The target was an esterase from Corynebacterium, possibly a single domain of the enzyme. Its site consisted mostly of loops, together with a short stretch of strand, and was met by a minibinder of 72 residues. Every structure and every binding outcome described here was computed, not measured.

Target sequence: MFSRPLIRTATAAGLAAISLIAGGCAEGGSAMRPSTTTMPQQPVDSVREVEPWADPGVEQRQITSAGMKREFLLSVPKGAHQRERLPLILAFHGYKEDARQLRQHSQLEKADAVVAFLDGVDNAWAPAPYATSTGEQDLAFVDDVVAQLEGEFSIDTARVFAAGFSNGGGFAAFVGCQRPQEFTGVATVSGAFYQRVSEGCSQIPMKHIDFHGTADPVISYDGGERHETVYDSTHAMLEEAAVRNHCARKEEARLSDSVVEARWDDCDAALAHYRIDGGPHVWPGGTADTSGLVSNGFATRTLLDFFGVGIS

Starting binder sequence: VFIFRFFPMLDEDDFRQILKEAGGFDLDEAEAMMKQLLDSSPDERRQILSKLPPKAQALFQQMLAGAEQQRR

In silico complex, binder last:
């Protein structure tokens, strides 16, 4: 699956990362640039304004959508403009977070895919109870980003995915409900499934992978109420997904002391769930996960494998 | 009040609700617990946390991780 024909020895798989050496010499060094010149916005894509810790492989983008300025971070694999049929992943942060934090926590930019980390209005996604945008506005933003990236890169339309954390996990599910003809799979990570997330949900099957910790104190594994709004248990959400996907029996396998995998048989679109026993409110195995319950990169590797997307 | 900054993804009403649900803590009790944990060694922290319900363990562990990141 990954770029190396990687047979990891025994219980440990070794994946050698390719270090990229950035050579930085600009070619036009003799230019006499008066300081008063109104420079075009060409390097404004933050080359000269990049924060010291910014990853050089990620580009800030801005578009106008539904009459608003919206922003996202774009990551592309090496040689993306010369490659055909690339996967596309749109990724959604949690409440009071932003695209940069999701990228940092998830490391989804390591996917061998075009990856866009979208920013929500006021750091939230509709239809959550605290969102200030509408579902239509946030869906229009998704539509516009997909259209831009499909126009810029050769995208495999059979591999267009939505992934999200917490509030953004609920939004990824909402995208799968409302855009079943554009998206072919969703990944929901510690998702907040407020009731309106599934309102009017399409019955067209949707490939779905879910991760949730049983000790999550923010979004309870067993459901609850927050902001005077009920959200579904993981179990209730998965039952709805299994019905949508026309799945037969659920099969469970314990993968480790902490992880139980559930997969469903005979689905029209695959459904999988990873229960992390004792797991907190994090992206499992992400950079903010200090629990030690899963290996580094666990959720990201697992969801990318589920989607048939490599790591670059 | 200082503990809100260690879990910034929540407003105050959410935080109070989560504290109560996770282990029956009010805000003053949670602040006292965080002060105790911040003043403790890693081994002492593990001992204190191990006596809490699982959701409370997860909550305070996450707040501790956030506090240590801000100190850097």
């Amino acid at each position: 699956m990954f770029s190396r024909p990687l047979i990891r020895t025994a219980t440990a798989a070794g994946l050698a990362a390719i270090s990229l050496i950035a050579g930085g010499c600009a070619e036009g060094g003799s230019a006499m640039r008066p300081s008063t010149t109104t420079m075009p916005q060409q390097p404004v894509d933050s080359v000269r304004e990049v924060e010291p810790w910014a990853d050089p492989g990620v580009e800030q983008r801005q578009i106008t959508s539904a009459g608003m300025k919206r922003e996202f971070l774009l990551s592309v694999p090496k040689g993306a403009h010369q490659r055909e049929r690339l996967p596309l992943i749109l990724a959604f942060h949690g409440y009071k977070e932003d695209a940069r934090q999701l990228r940092q926590h998830s490391q989804l930019e390591k996917a061998d895919a075009v990856v866009a980390f979208l920013d929500g209005v006021d750091n939230a996604w509709a239809p959550a109870p605290y969102a200030t945008s509408t579902g239509e506005q946030d869906l229009a933003f998704v539509d516009d980003v997909v259209a831009q990236l499909e126009g810029e890169f050769s995208i495999d339309t059979a591999r267009v995915f939505a992934a999200g954390f917490s509030n953004g996990g609920g939004f990824a599910a909402f995208v799968g409900c409302q855009r079943p003809q554009e998206f072919t799979g969703v990944a929901t990570v510690s998702g907040a499934f407020y009731q309106r997330v599934s309102e009017g949900c399409s019955q067209i099957p949707m490939k779905h992978i879910d991760f949730h910790g049983t000790a999550d104190p923010v979004i309870s594994y067993d459901g609850g109420e927050r902001h005077e709004t009920v959200y579904d248990s993981t179990h209730a959400m998965l039952e709805e997904a299994a019905v949508r996907n026309h799945c037969a029996r659920k099969e469970e396998a314990r993968l480790s002391d902490s992880v139980v995998e559930a997969r469903w048989d005979d689905c029209d679109a695959a459904l999988a769930h990873y229960r992390i026993d004792g797991g907190p409110h994090v992206w499992p195995g992400g950079t903010a996960d200090t629990s030690g319950l899963v290996s580094n990169g666990f959720a990201t590797r697992t969801l990318l494998d589920f989607f048939g997307v490599g790591i670059s | 009040v200082f503990i809100f900054r260690f879990f910034p993804m929540l407003d105050e009403d959410d935080f109070r609700q989560i504290l109560k649900e996770a282990g029956g803590f009010d805000l003053d009790e949670a602040e006292a617990m965080m002060k105790q944990l911040l003043d403790s060694s890693p081994d002492e922290r593990r001992q204190i946390l191990s006596k809490l319900p699982p959701k409370a363990q997860a909550l305070f562990q996450q707040m501790l991780a956030g506090a240590e990141q801000q100190r850097r």

At the start, the binder's second helix faced target E225, R226 and H227, while its fifth helix lay against target A215, S220, P280 and H281. Both helices reached the nonpolar patch formed by target P217 and V218. A binder loop near the N-terminus also touched V218, along with target K96 and E97.

The first step was F7→H, at the binder loop residue that rested on target V218. According to the prediction, the variant bound about as well as the starting design, which was retained. Histidine only grazed V218, the pose shifted, and binder A65 settled against target T290. The added contact may have offset the diminished one.

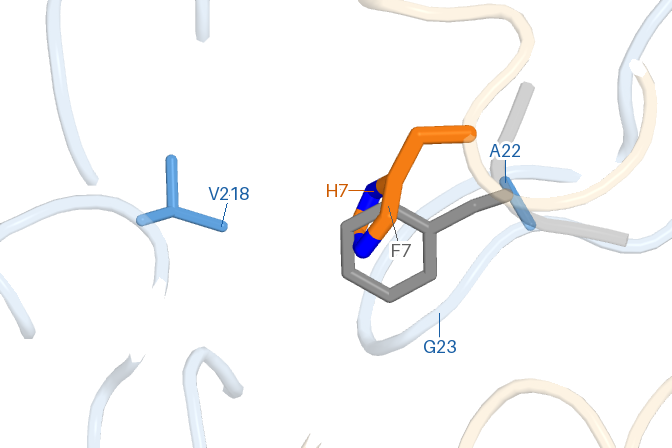
F7→H is shown with the old binder laid onto the new pose, the old side chain gray, the new one orange, and target A22, G23 and V218 blue. These views use one predicted model apiece and draw its polar contacts as dashes; the description keeps to bonds found in a majority of the models.

The edit Q17→L replaced a glutamine in the second helix that hydrogen-bonded to the backbone of target E225. It left the modelled binder less sticky toward the target and was dropped. Leucine found no lasting partner. Although binder A65 reached T290, binder F7 left V218, and binder I18 and E21 lost their hold on R226. Leucine's side chain cannot form a hydrogen bond, and the missing bond may have steadied its neighbors.

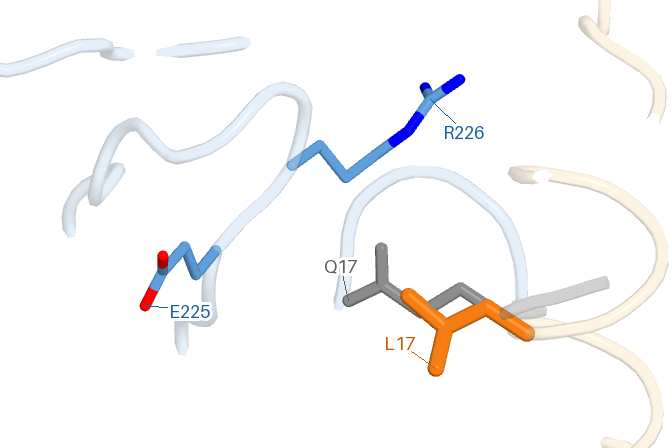
Q17→L is shown beside target E225 and R226.

Next, P8→E changed a loop proline that only brushed target K96. The calculation pointed to little or no change in affinity, so proline stayed. The pose shifted and binder A65 met target T290, but glutamate made no more of K96 than proline had. Placing opposite charges near each other did not produce a salt bridge.

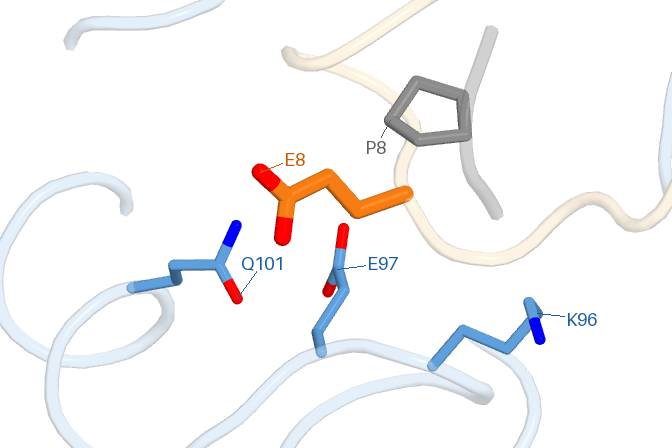
P8→E is shown near target K96, E97 and Q101.

The step E21→Q/A65→E neutralized the glutamate paired with target R226 and put a charge in place of an alanine lightly touching target T290. The variant was predicted to associate far less readily than the starting design and was set aside. It could not be placed reliably on the target. Loss of the salt bridge was a plausible cause, but the effects of the two edits could not be separated.

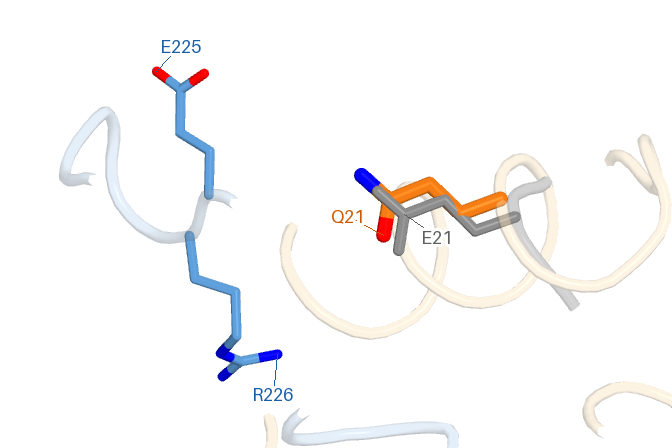
E21→Q is shown with target E225 and R226.

The edit D14→E lengthened an aspartate in the second helix that lay against target R226 and H227 and hydrogen-bonded to the latter. The model suggested that this hindered recognition, and aspartate was kept. Glutamate held on to H227 and formed a salt bridge with R226, while binder A65 met T290. However, binder Q17 lost its bond to E225, and binder I18 lifted off V218 and R226. The extra methylene apparently bought an ion pair at the expense of the surrounding fit.

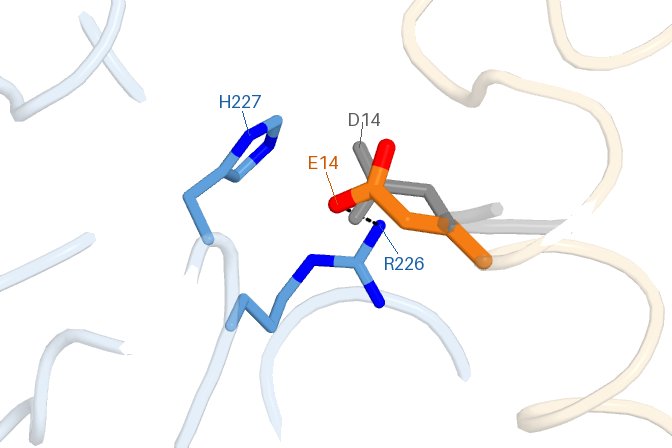
D14→E is shown against target R226 and H227.

With F7→D, the ring resting on target V218 gave way to a short acid. The expected result was a looser binder, and the edit was not kept. Aspartate made no persistent contact, and the binder adopted a different pose. Since histidine had been tolerated, this position seemed to accept a largely uncharged ring more easily than a carboxylate, which is costly to strip of water beside a valine.

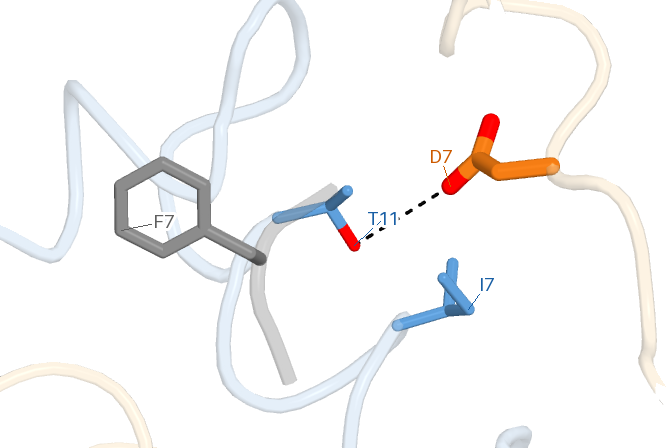
F7→D is shown with target I7 and T11, the old binder laid onto the new pose.

The step Q17→E/L59→E altered the glutamine bonded to the backbone of target E225 and a leucine in the fifth helix that covered target P217. By prediction, the variant bound far worse than the starting design, which remained in place. No dependable arrangement of the complex emerged. Glutamate lacks glutamine's hydrogen-bond donor and is a poor match for a proline ring, so either edit could have been responsible.

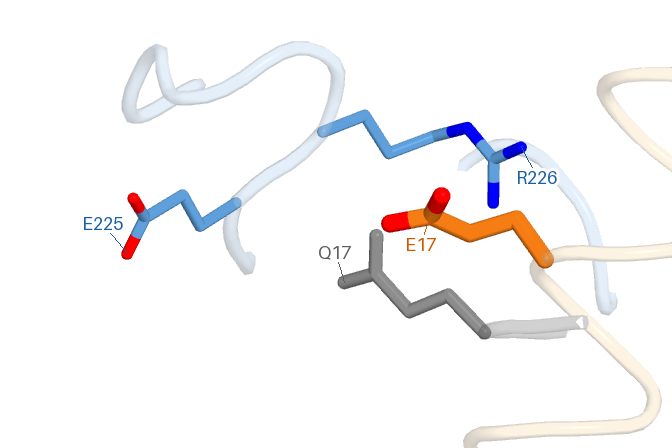
Q17→E is shown next to target E225 and R226.

The edit I18→V trimmed a carbon from the residue of the second helix that contacted target P217, V218 and R226. It made the modelled binder stickier, and the variant became the best design so far. Valine packed against P217 alone, and binder A65 gained T290. That gain had also appeared in unimproved variants, so it was not a sufficient explanation. The smaller side chain may have let the helix seat more comfortably.

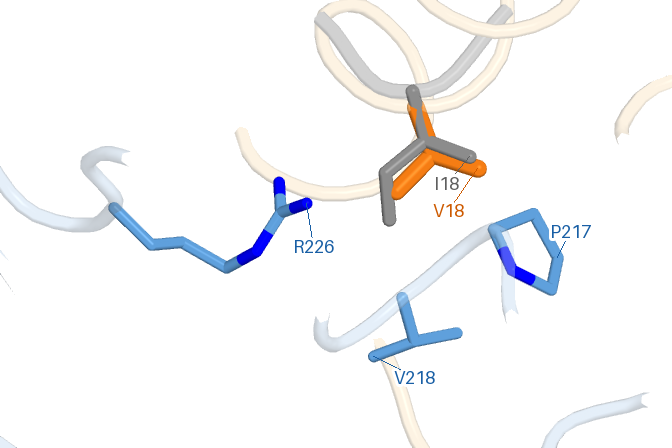
I18→V is shown among target P217, V218 and R226.

On this new background came M9→R/P54→T/L59→W. Binder M9 had skimmed target Y95, K96, E97 and H281, binder P54 had just reached A215, and binder L59 had rested on P217. The calculation signalled a large loss of affinity, and the edits were discarded. The binder's position became uncertain. Tryptophan may have been too bulky against P217, though the other edits could equally have contributed.

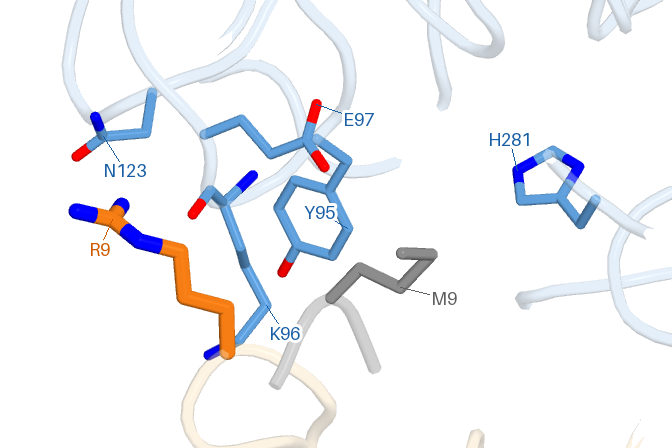
M9→R is shown with target Y95, K96, E97, N123 and H281, the variant laid onto the earlier design's pose.

The edit E21→A removed the carboxylate paired with target R226. This variant was computed to associate far less readily than the best design so far, and glutamate stayed. Alanine had no stable contact, and binder Q17 lost its hydrogen bonds to the E225 backbone and to R226. Binder D14 exchanged its packing on R226 for a salt bridge, evidently an inadequate substitute. Binder E21 probably both attracted the arginine and positioned it for neighboring residues.

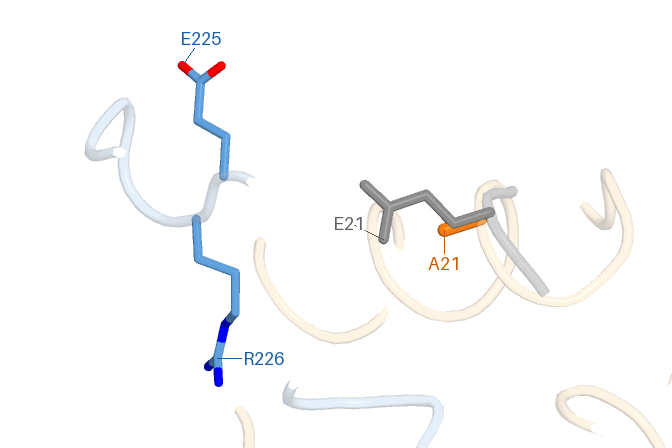
E21→A is shown facing target E225 and R226.

The step R46→K/G66→K changed residues in the fourth and fifth helices, neither in regular contact with the target. The model suggested enhanced recognition, and both edits were carried forward. Binder K46 remained free of the target, while binder K66 formed a salt bridge with target E27. The pose shifted, bringing binder M9 against H281 and binder Q17 against R226. The ion pair may have helped, as may replacing a flexible glycine within a helix, but neither edit was tested alone.

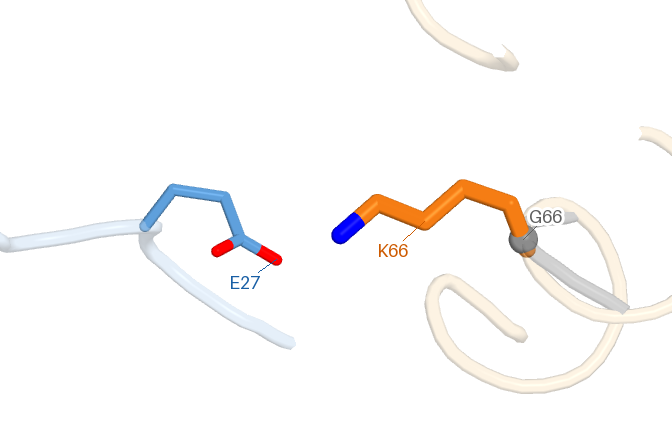
G66→K is shown with target E27, the old binder laid onto the new pose.

In V1→S/L52→Y/A58→T, the first two edits fell on loop residues with no sustained target contact, and the third on an alanine in the fifth helix that lay against target A215 and P280. The variant was expected to bind more tightly and became the best design so far. In a shifted pose, threonine preserved that packing and added a hydrogen bond to the A215 backbone, while binder S1 and Y52 stayed unengaged. The hydroxyl offered a reasonable explanation, although the gain belonged to the edits as a group.

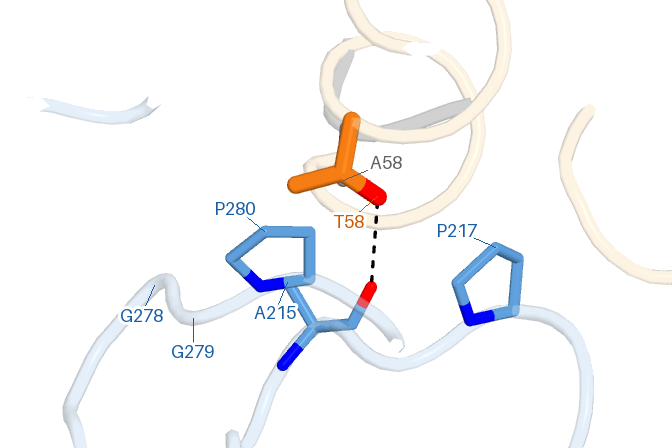
A58→T is shown among target A215, P217, G278, G279 and P280.

The edit R16→K exchanged one basic residue for another at a position in the second helix that had no regular target partner. According to the prediction, binding was essentially unchanged, and arginine was retained. Lysine did not engage the target either, as might be expected of a conservative swap outside the interface.

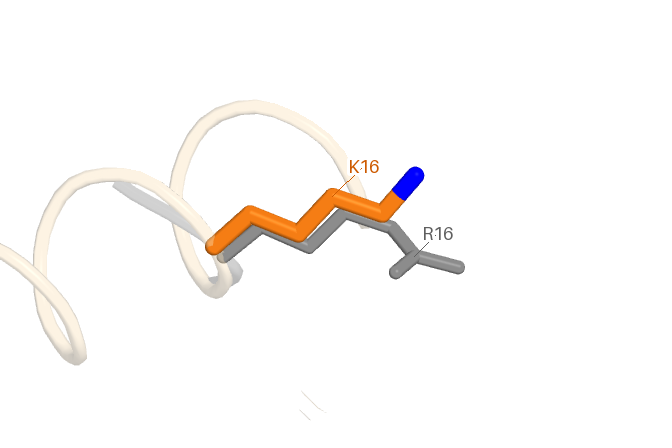
R16→K is shown with no target residue close enough to be drawn.

The step D11→E/E21→T/K55→V involved three parts of the binder. D11 had brushed target Y95, K96 and H227, and E21 had paired with R226. Binder K55 had stretched along A215, D216 and P217 and hydrogen-bonded to S220. The edits made the modelled binder far less sticky and were rejected. No trustworthy pose was found. Removing the charge of E21 had already proved costly, and valine lacks both the reach and the amino group of lysine, so several losses may have combined.

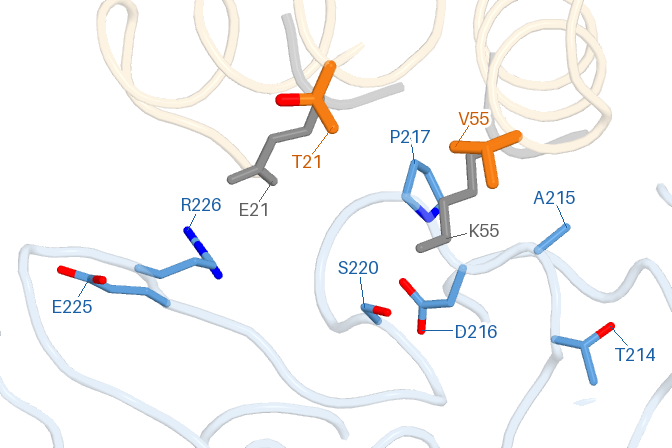
K55→V and E21→T are shown with target T214, A215, D216, P217, S220, E225 and R226.

Then came L10→V/Q17→D/Q62→K. Binder L10 had leaned on target V218, Q17 had bonded to the E225 backbone and to R226 while lying against that arginine, and Q62 had bonded to the backbone of target H281. The calculation indicated a steep fall in affinity, and none of the edits was adopted. The binding geometry was left unresolved. Shorter side chains and the loss of the amides could each have mattered, but their shares were unknown.

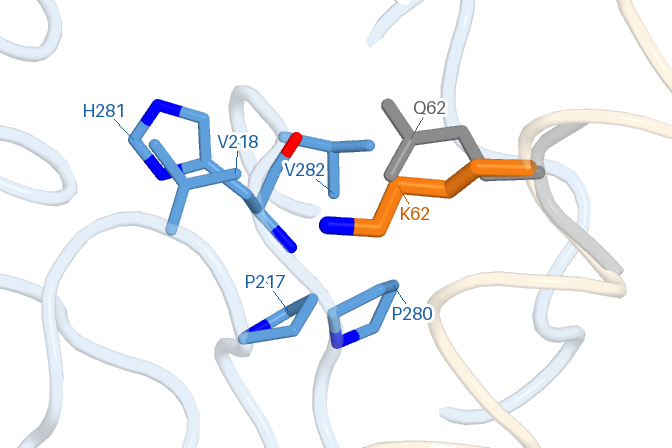
Q62→K is shown with target P217, V218, P280, H281 and V282, the variant laid onto the earlier design's pose.

The step Q17→M/P54→L/T58→V replaced the glutamine engaging target E225 and R226, the proline grazing target A215, and the threonine that bonded to A215 and lay against it and P280. The variant was predicted to associate far less readily than the best design so far and was not kept. Leucine packed against A215, and valine against A215, P217 and P280, but without threonine's hydrogen bond. Methionine scarcely reached R226, and binder D14 lost its packing there. Added nonpolar contact apparently could not repay the lost polar bonds.

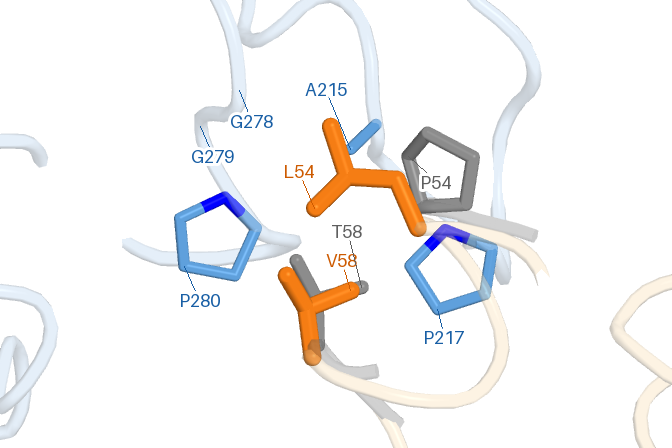
T58→V and P54→L are shown beside target A215, P217, G278, G279 and P280.

The edit V18→F put an aromatic ring where valine sat against target P217. The expected result was a far looser binder, so valine remained. The variant had no well-defined placement on the target. With valine favored over isoleucine and phenylalanine strongly disfavored, the simplest inference was that this position had little room.

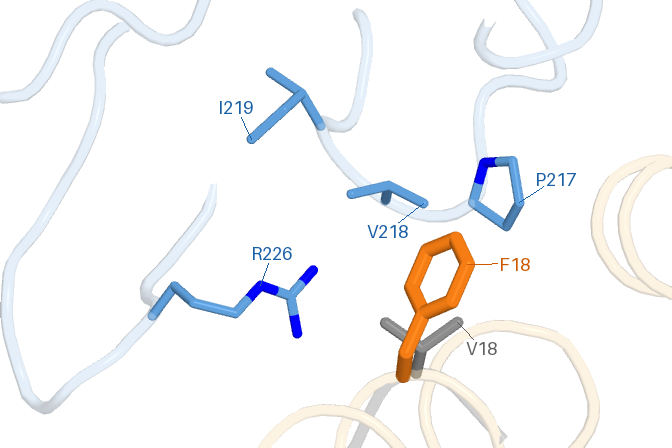
V18→F is shown with target P217, V218, I219 and R226, the variant laid onto the earlier design's pose.

The best design overall carried V1→S/I18→V/R46→K/L52→Y/A58→T/G66→K. It was predicted to bind far better than the starting design, with a confidently modelled interface.

Final binder sequence: SFIFRFFPMLDEDDFRQVLKEAGGFDLDEAEAMMKQLLDSSPDERKQILSKYPPKAQTLFQQMLAKAEQQRR

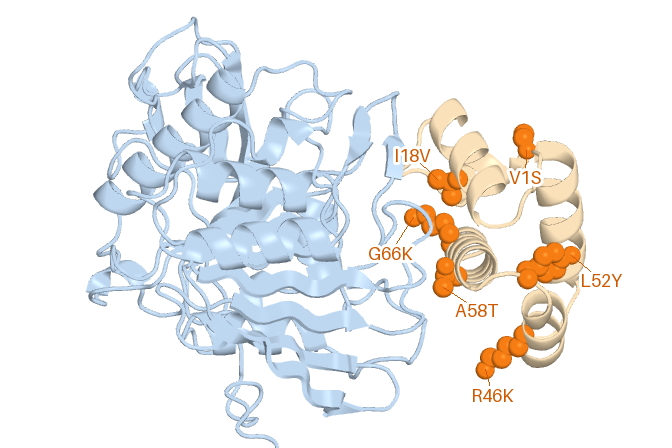
The whole final complex is shown with the target pale blue, the binder pale orange, and the side chains that differ from the start as orange spheres.

The predictions favored a closely fitted polar face toward target E225, R226 and H227: a short aspartate at binder position 14, a hydrogen-bonding glutamine at 17 and, especially, a glutamate at 21 to pair with the arginine. Against target P217 they favored modest aliphatic side chains, binder V18 and L59, with binder F7 and L10 covering target V218.

Along the fifth helix, the preferred design offered hydrogen bonds from K55 to target S220, from T58 to the backbone of target A215, and from Q62 to the backbone of target H281, while A65 rested on target T290. These binder positions, like 10 and 59, were edited only in combination, so their individual needs were less certain. Binder K66 was kept, although its salt bridge was not among the steady contacts of the final complex.

The predictions argued against an acid at binder position 7, extra length at 14, bulk at 18, loss of the charge at 21, and trading hydrogen-bonding side chains for purely nonpolar ones, most clearly at 17.